# Side-chain swaps in an antibody Fv modelled against YqfC

The target is the sporulation protein YqfC from Bacillota: MSDRFLENYHGKHVLIEMEGNIKIKGYVEDYNFGEDFDEEYDSICIRVDEIEAISDTEMKNIGEVICIYENEIISIYEI

The starting binder is an antibody Fv: VH: EVQLQQSGPELVKPGASVKMSCKASGYTFTSYTMHWVKQKPGQGLEWIGYISTYDGSTKYNEKFKGKATLTSDKSSSTAYMELSSLTSEDSAVYYCARGHQMVYWGQGTLVTVSA VL: DIVMTQSPATLSVTPGDRVSLSCRASQSVQFFLHWYRQKSHESPRLLIKYISQLASGIPSRFSGSGSGSDFTLSINSVEPEDVGVYYCQNSGTYPRTFGSGTKLEIK

Here is the predicted structure of the unmutated complex.
């Protein structure tokens, strides 16, 4: 059952940390309630401002918007 | 249940403008962006742009800048698209689609531009 | 703009056939590749997101594969209800672009 935690970040600029020392700065444009999609996790869609990756990965060429599931997020902060 | 109800068909003359609507229900309107897509009769799909229903910001396909204007009204849970300076090239079905994942679509609004 | 090229343009099949639809991007779109089906006089319906993830309610006979710039939608046993035009979509860059479409029809 979703506690709607990610909804708190809708309409905010955030810093997100993901596995692989990947950091994404951006603006949260969508909050997706996972139950609407029969999905276990909520997600957010972020208009990307910056991506920092410590290792060489495919993540260097992320599009202008990425949708990220709550279970993929290590930490999220408003900035 | 999520629904996007679009306004009815429009028959308009060249040079005029038309404003169509996409009324949302069954979800929190401001939680999702609204995308718009054009489809000429018998042809494929063209992405027009989107609007943030939260803060009103927009992103347009360069092809449609100056042609399409996207707005929304939080109080009525309705997104709008206005097309200006209509020509026969604007005759198409126009769809709204919810959110960057574009899962829920309206039924489309047919615009026919006829002299 | 990234051009999405689909082939074949039209595919005429018998129910039960296994089919594959091709989508190629003019530049890499990484995993930002989605598939829609549009039945006559209806709105597009999302079938597959991010190359291979089935959307909610889509039958398991549909599958997607590929990477980077070369993608395939497969239907392992076509049913009459699968008639329609199939579009791939790039969402990795702006503008988002759709492929030219593959029309699937029953003989």
């Amino acid at each position: 059952m979703s506690d709607r935690f990610l909804e708190n970040y809708h309409g905010k600029h955030v810093l997100i940390e993901m596995e692989g020392n990947i950091k994404i700065k951006g603006y949260v444009e969508d909050y997706n309630f996972g139950e609407d999609f029969d999905e276990e996790y909520d997600s957010i869609c972020i208009r990307v401002d910056e991506i920092e990756a410590i290792s060489d990965t495919e993540m260097k060429n992320i599009g202008e918007v990425i949708c990220i599931y709550e279970n993929e997020i290590i930490s999220i902060y408003e900035i | 249940e999520v629904q996007l109800q679009q306004s009815g068909p429009e028959l308009v003359k060249p040079g005029a403008s038309v404003k169509m609507s996409c009324k949302a229900s069954g979800y929190t309107f401001t939680s999702y962006t609204m995308h718009w897509v054009k489809q000429k009769p018998g042809q494929g799909l063209e992405w027009i742009g989107y609007i943030s229903t939260y803060d009103g910001s927009t992103k347009y396909n360069e092809k449609f800048k100056g042609k399409a204007t996207l707005t929304s009204d939080k109080s009525s849970s309705t997104a709008y698209m206005e097309l200006s300076s209509l020509t026969s090239e604007d005759s198409a079905v126009y769809y709204c689609a919810r959110g960057h994942q574009m899962v829920y679509w309206g039924q489309g609004t047919l615009v026919t531009v006829s002299a | 703009d990234i051009v999405m090229t689909q082939s074949p343009a039209t595919l005429s099949v018998t129910p039960g056939d296994r089919v594959s639809l091709s989508c190629r991007a003019s530049q890499s779109v990484q995993f930002f590749l989605h598939w829609y089906r549009q039945k006559s006089h209806e709105s597009p319906r999302l079938l597959i997101k991010y190359i291979s993830q089935l959307a909610s309610g889509i039958p398991s006979r549909f599958s997607g594969s590929g990477s980077g710039s070369d993608f395939t939608l497969s239907i392992n046993s076509v049913e009459p209800e699968d008639v329609g035009v199939y579009y791939c979509q790039n969402s990795g860059t702006y503008p988002r672009t759709f492929g030219s479409g593959t029309k699937l029809e029953i003989k």

The site spans a target strand carrying Glu29 and Asp30, the neighboring His10, an acidic stretch from Asp36 to Glu39, and the segment from Lys60 to Tyr69. Binder residues are marked VH or VL and numbered sequentially along each chain; unmarked residues belong to the target. Every structure and outcome here comes from prediction, and none from measurement. Each mutant is compared with the working design, the best found up to that point.

## The central strand and its flanks

The first mutant combines VH Y32F with VL G92Y. VH Tyr32 lies against Asp30, Tyr31 and Asn32 and hydrogen-bonds to the target backbone, while VL Gly92 only grazes Gly63 and Glu64. The calculation strongly disfavors the pair. No reliable pose emerges, so the effect of the missing hydroxyl cannot be separated from that of the added ring.

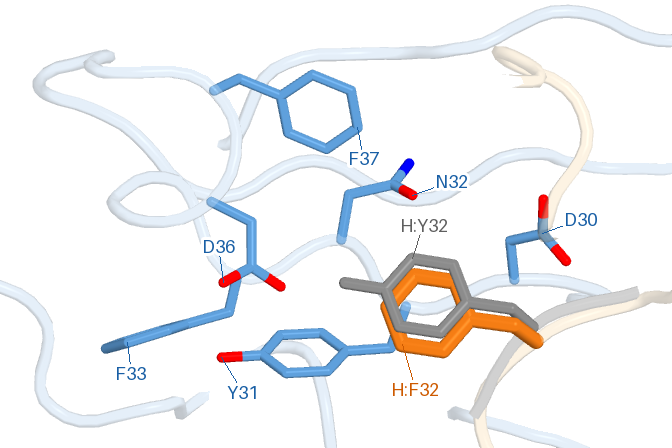
VH Y32F near Asp30, Tyr31 and Asn32, with the old side chain gray, the new one orange and target residues blue. The close-ups each come from a single predicted structure, whose polar contacts are dashed; the text goes by what most predictions agree on, which may be fewer bonds.

VH V103L and VL S56D alter residues that rest on Phe37 and hydrogen-bond to Asp38, respectively. This mutant scores far below the working design and has no dependable pose. A carboxylate beside Asp38 and Glu39 may be repelled, and leucine may crowd Phe37.

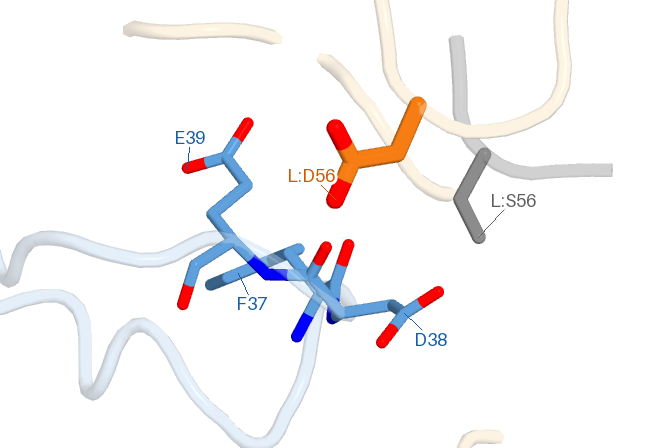
VL S56D beside Phe37, Asp38 and Glu39.

Next, VL F32W enlarges a ring that contacts Ile62 and Ile66, while VL S56W replaces the partner of Asp38. Binding is predicted to suffer greatly. The model cannot place the Fv with confidence, perhaps because one or both indoles are too bulky.

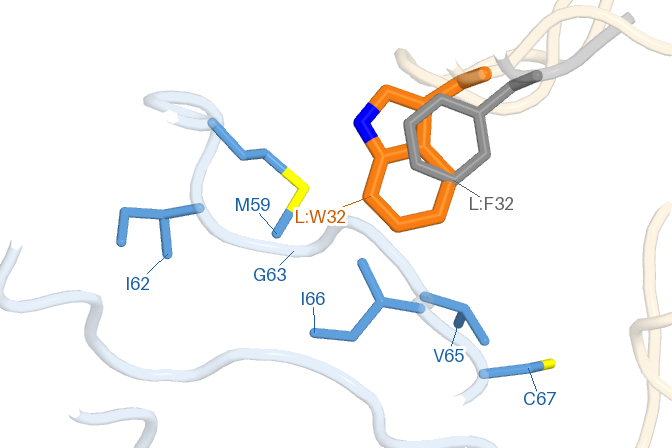
VL F32W near Ile62, Gly63 and Ile66.

VH S57A, at a position without steady contact, accompanies VH H100Y. VH His100 hydrogen-bonds to Glu29 and Asp30 and nestles against Cys45 and Val65. The pair is heavily disfavored, and its pose is uncertain. The histidine is the likelier loss, since a longer tyrosine would struggle to meet the same polar partners.

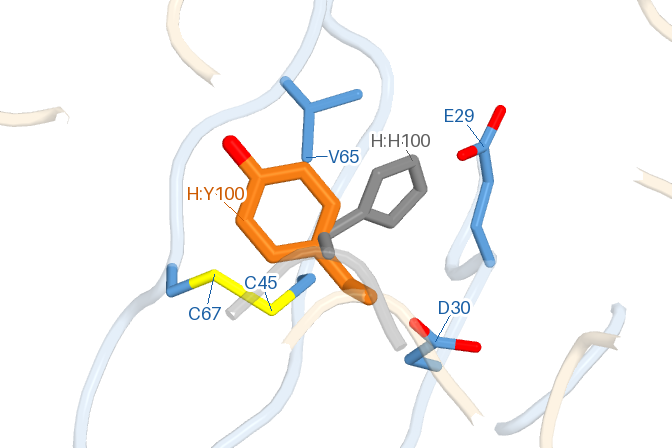
VH H100Y among Glu29, Asp30, Cys45 and Val65.

VH S31L changes a residue whose backbone bonds to His10 and Tyr31, and VL F31M one with no lasting target contact. Together they are predicted to improve binding greatly, and this mutant becomes the working design. VH Leu31 keeps both backbone bonds and adds packing against Glu7, His10 and Tyr31, while VL Met31 stays clear of the target. The extra buried surface plausibly explains the gain, although neither swap is tested alone. Elsewhere, the salt bridge from VH Arg98 to Asp36 and the packing of VH His100 on Glu29 drop out.

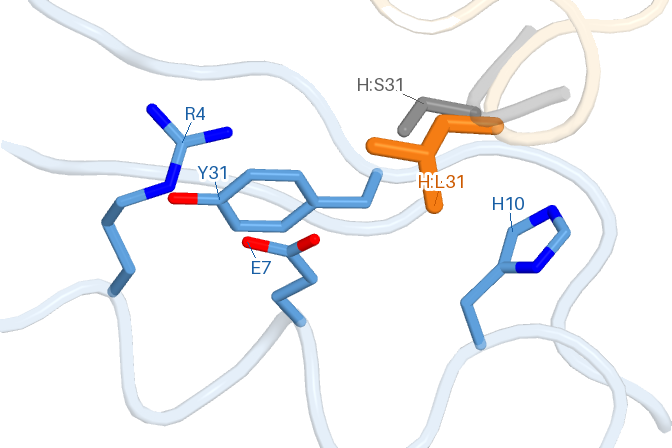
VH S31L beside Glu7, His10 and Tyr31.

VH G99S adds a side chain where glycine skims Asp30, and VH H100N removes the imidazole lying among Glu29, Asp30, Cys45 and Val65. The result falls far below the working design, with no trustworthy pose. Asparagine can hydrogen-bond but may fill this space poorly, and serine could disturb the loop.

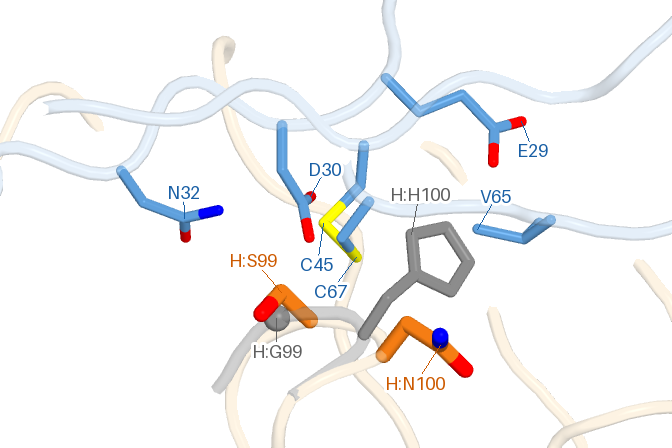
VH H100N and G99S, laid onto the earlier design's pose, near Glu29, Asp30 and Val65.

VH Y32M takes the ring away from Asp30, Tyr31 and Asn32. It comes with VH T33P, at a threonine that touches Glu29 and bonds to Asp30 through both side chain and backbone. The calculation strongly disfavors them and settles on no firm pose. Proline has neither a hydroxyl nor an amide hydrogen, which makes it a reasonable suspect.

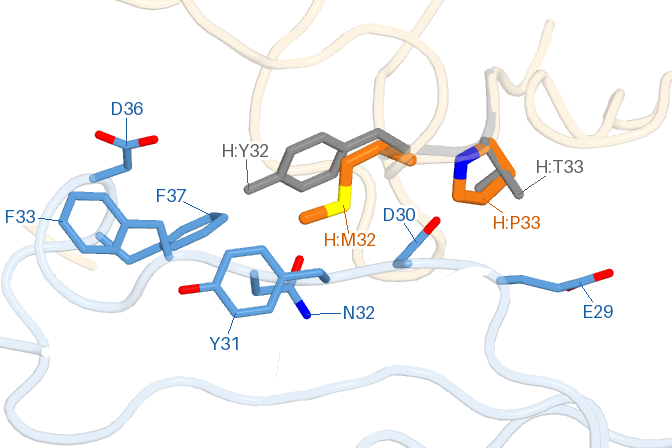
VH Y32M and T33P, laid onto the earlier design's pose, along Glu29 to Phe33.

## Around Glu64 and Glu29

VH Y50G removes a ring that leans on and hydrogen-bonds to Glu29, while VL G92H replaces the glycine that brushes Glu64. This mutant scores below the working design. VH Gly50 makes no steady contact, whereas VL His92 gains a backbone-to-backbone bond with Glu64, and VL Gln30 and VL Phe32 gain packing on Asn61 and Gly63. Losing the whole side chain at VH 50 may outweigh these additions.

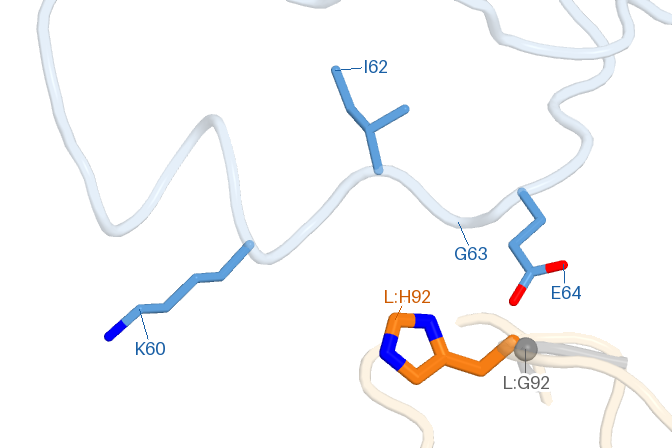
VL G92H near Gly63 and Glu64.

VL G92L revisits that glycine, this time with VL Y94F, at a ring that sits on Glu64. The calculation favors the pair, and both swaps are carried forward. VL Leu92 bonds backbone to backbone with Glu64, and VL Phe94 adds its own backbone bond to that residue while packing on both Glu64 and Val65. VL Phe32 also meets Gly63, and VL Ser56 again bonds to Asp38. Histidine and leucine both make the bond at VL 92, suggesting that it depends on loop shape more than on particular side-chain chemistry.

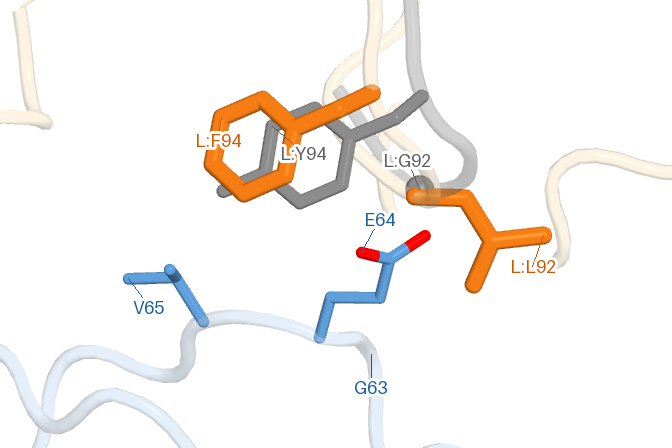
VL Y94F and G92L beside Gly63, Glu64 and Val65.

VH Y32S shrinks the tyrosine spread over Asp30 to Asn32, and VH S52N alters a serine with no steady contact. Predicted binding improves, and the working design takes on both. VH Ser32 only grazes the target, VH Asn52 lightly touches Tyr27 and Glu29, and VH Leu31 loses its bond to His10. VH Arg98 and VH Tyr104 gain packing on Phe37, perhaps using room the ring has vacated, but the contacts do not fully explain the gain. The tyrosine is evidently dispensable in this setting, so its loss need not explain the earlier setbacks.

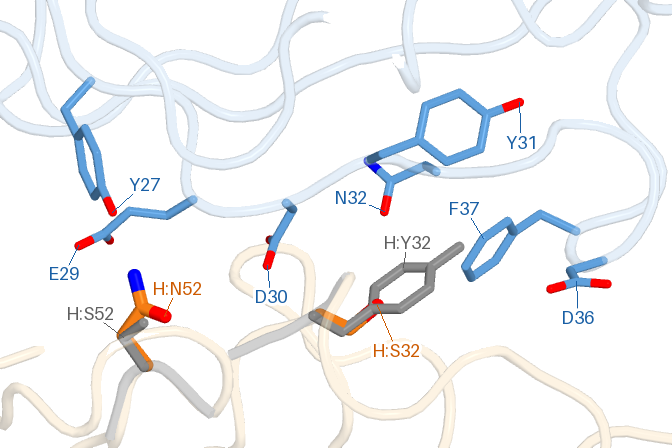
VH Y32S and S52N near Tyr27, Glu29, Asp30 and Tyr31.

## The rim and the Ile62 loop

VH L31H changes the residue covering Glu7, His10 and Tyr31, and VH Q101E the one against Cys67. The calculation is essentially indifferent, so the working design stands. Both new residues retain the old contacts, suggesting that size matters more here than polarity. VH Tyr50 gains a bond to Arg47, while VH Lys59 comes close to that same positive charge.

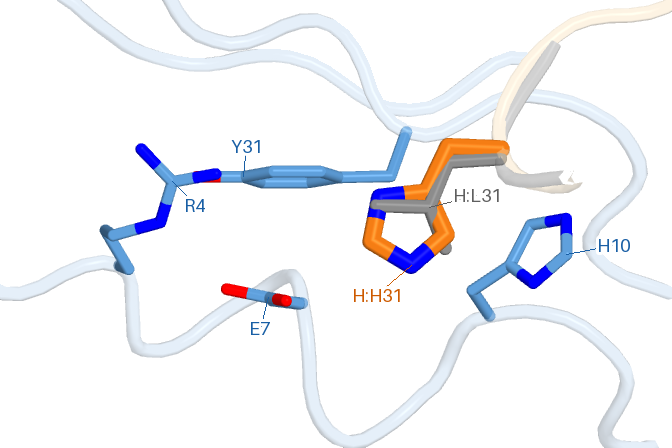
VH L31H beside Glu7, His10 and Tyr31.

VL Q30G removes a side chain that lies on Asn61 and bonds to the backbone of Lys60 through Ile62; VL R96Y replaces one that just reaches Val65. The mutant scores about level and is not adopted. Both new residues make only glancing contact. Bonds gained from VH Tyr50 to Arg47, VL Tyr50 to Cys67 and VL Ser56 to the Asp38 backbone may offset the loss.

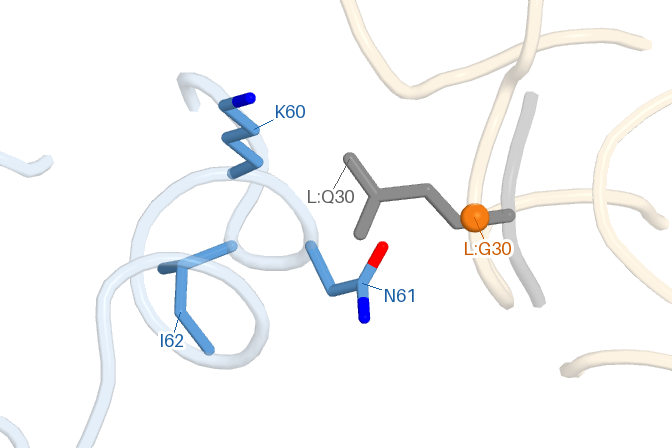
VL Q30G beside Lys60, Asn61 and Ile62.

VH Y50S and VL F32R replace the rings on Glu29 and on Ile62 and Gly63, respectively. They are predicted to impair binding severely, and no credible pose results. A charged arginine probably suits the nonpolar Ile62 surface badly, though the serine may contribute.

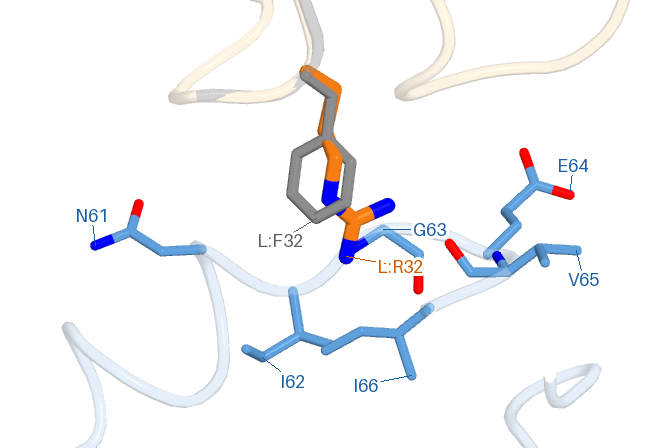
VL F32R, laid onto the earlier design's pose, near Ile62, Gly63 and Ile66.

VL F32N changes the same phenylalanine, alongside VH T30L at a residue whose backbone bonds to His10. This pair ranks far beneath the working design, again without a secure pose. Leucine could in principle keep a backbone bond, so suspicion falls on VL 32, where larger, charged and smaller polar replacements all accompany steep declines.

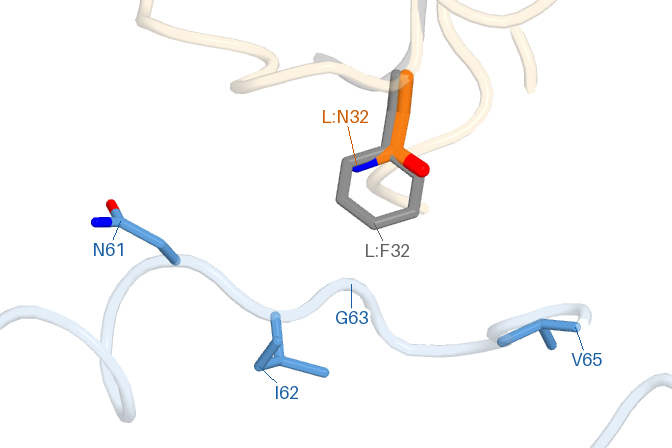
VL F32N, laid onto the earlier design's pose, near Ile62 and Gly63.

## The Arg47 and Asp38 edges

VH Y50L replaces the tyrosine at Glu29, and VH D55N neutralizes the residue bonded to Tyr27. Predicted binding hardly moves, and neither swap is kept. VH Asn55 preserves the bond, VH Leu50 merely skims Arg47, and VL Phe94 gains packing there. Given the poorer mutants carrying glycine or serine, bulk at VH 50 may matter more than the bond to Glu29.

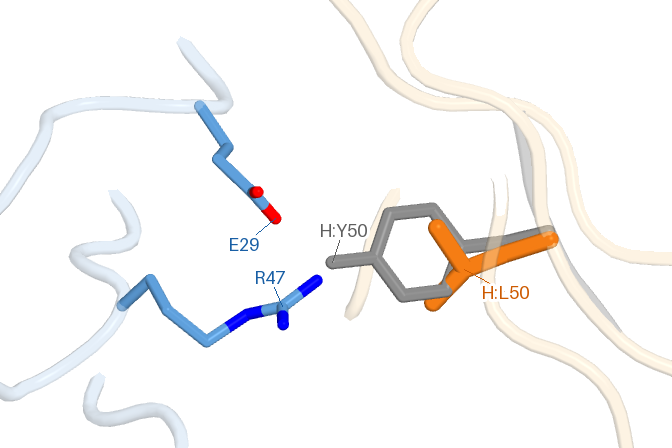
VH Y50L near Glu29 and Arg47.

VH V103A and VL S56G trim the residues contacting Phe37 and Asp38. The calculation shows no clear preference, leaving the working design unchanged. VH Ala103 still reaches Phe37, while VL Gly56 gives up the hydrogen bond. New contacts from VH Thr33 to Asp30, VH Tyr50 to Arg47 and VL Tyr50 to Cys67 may compensate. This edge appears to accept smaller residues more readily than larger ones.

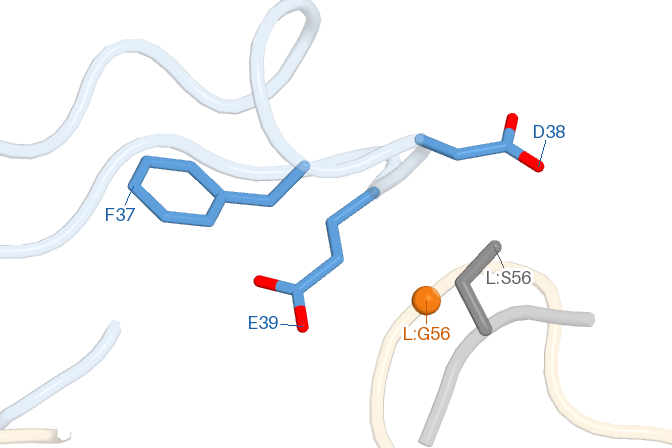
VL S56G beside Phe37, Asp38 and Glu39.

## The resulting interface

The best design carries VH S31L, Y32S and S52N with VL F31M, G92L and Y94F. It scores far above the start, and its interface is predicted with confidence.

Its sequence is: VH: EVQLQQSGPELVKPGASVKMSCKASGYTFTLSTMHWVKQKPGQGLEWIGYINTYDGSTKYNEKFKGKATLTSDKSSSTAYMELSSLTSEDSAVYYCARGHQMVYWGQGTLVTVSA VL: DIVMTQSPATLSVTPGDRVSLSCRASQSVQMFLHWYRQKSHESPRLLIKYISQLASGIPSRFSGSGSGSDFTLSINSVEPEDVGVYYCQNSLTFPRTFGSGTKLEIK

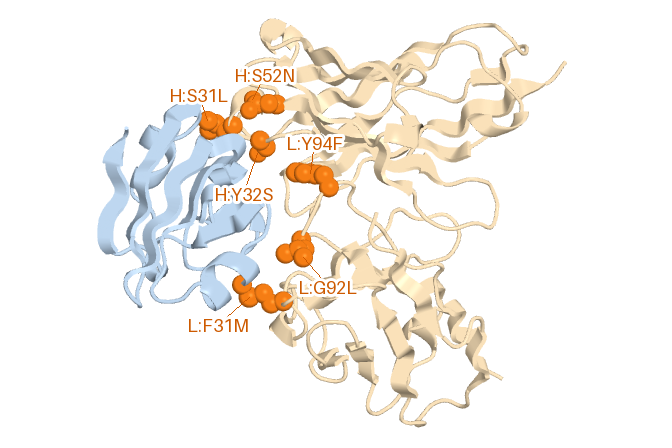
The final complex, with the target pale blue, the binder pale orange and side chains that differ from the start as orange spheres.

Because the swaps come in pairs, preferences at single positions remain inferences. The predictions favor retaining VH Thr33 and VH His100 against Glu29 and Asp30, and VL Phe32 against Ile62. They favor a side chain large enough to cover Glu7, His10 and Tyr31 at VH 31, such as leucine or histidine, and serine at VH 32 paired with asparagine at VH 52. Some bulk is preferred at VH 50, and VL Leu92 with VL Phe94 suits backbone bonding to Glu64.

Along the acidic stretch, the final model pairs VH Arg98 with Asp36 and VL Lys49 with Glu39, and sets VH Tyr104 on Phe37, although these binder positions are never varied. Small residues suffice at VH 103 and VL 56. The predictions weigh against acidic or bulky groups at VL 56, proline at VH 33, very small residues at VH 50, and the replacements tried for VH His100 and VL Phe32.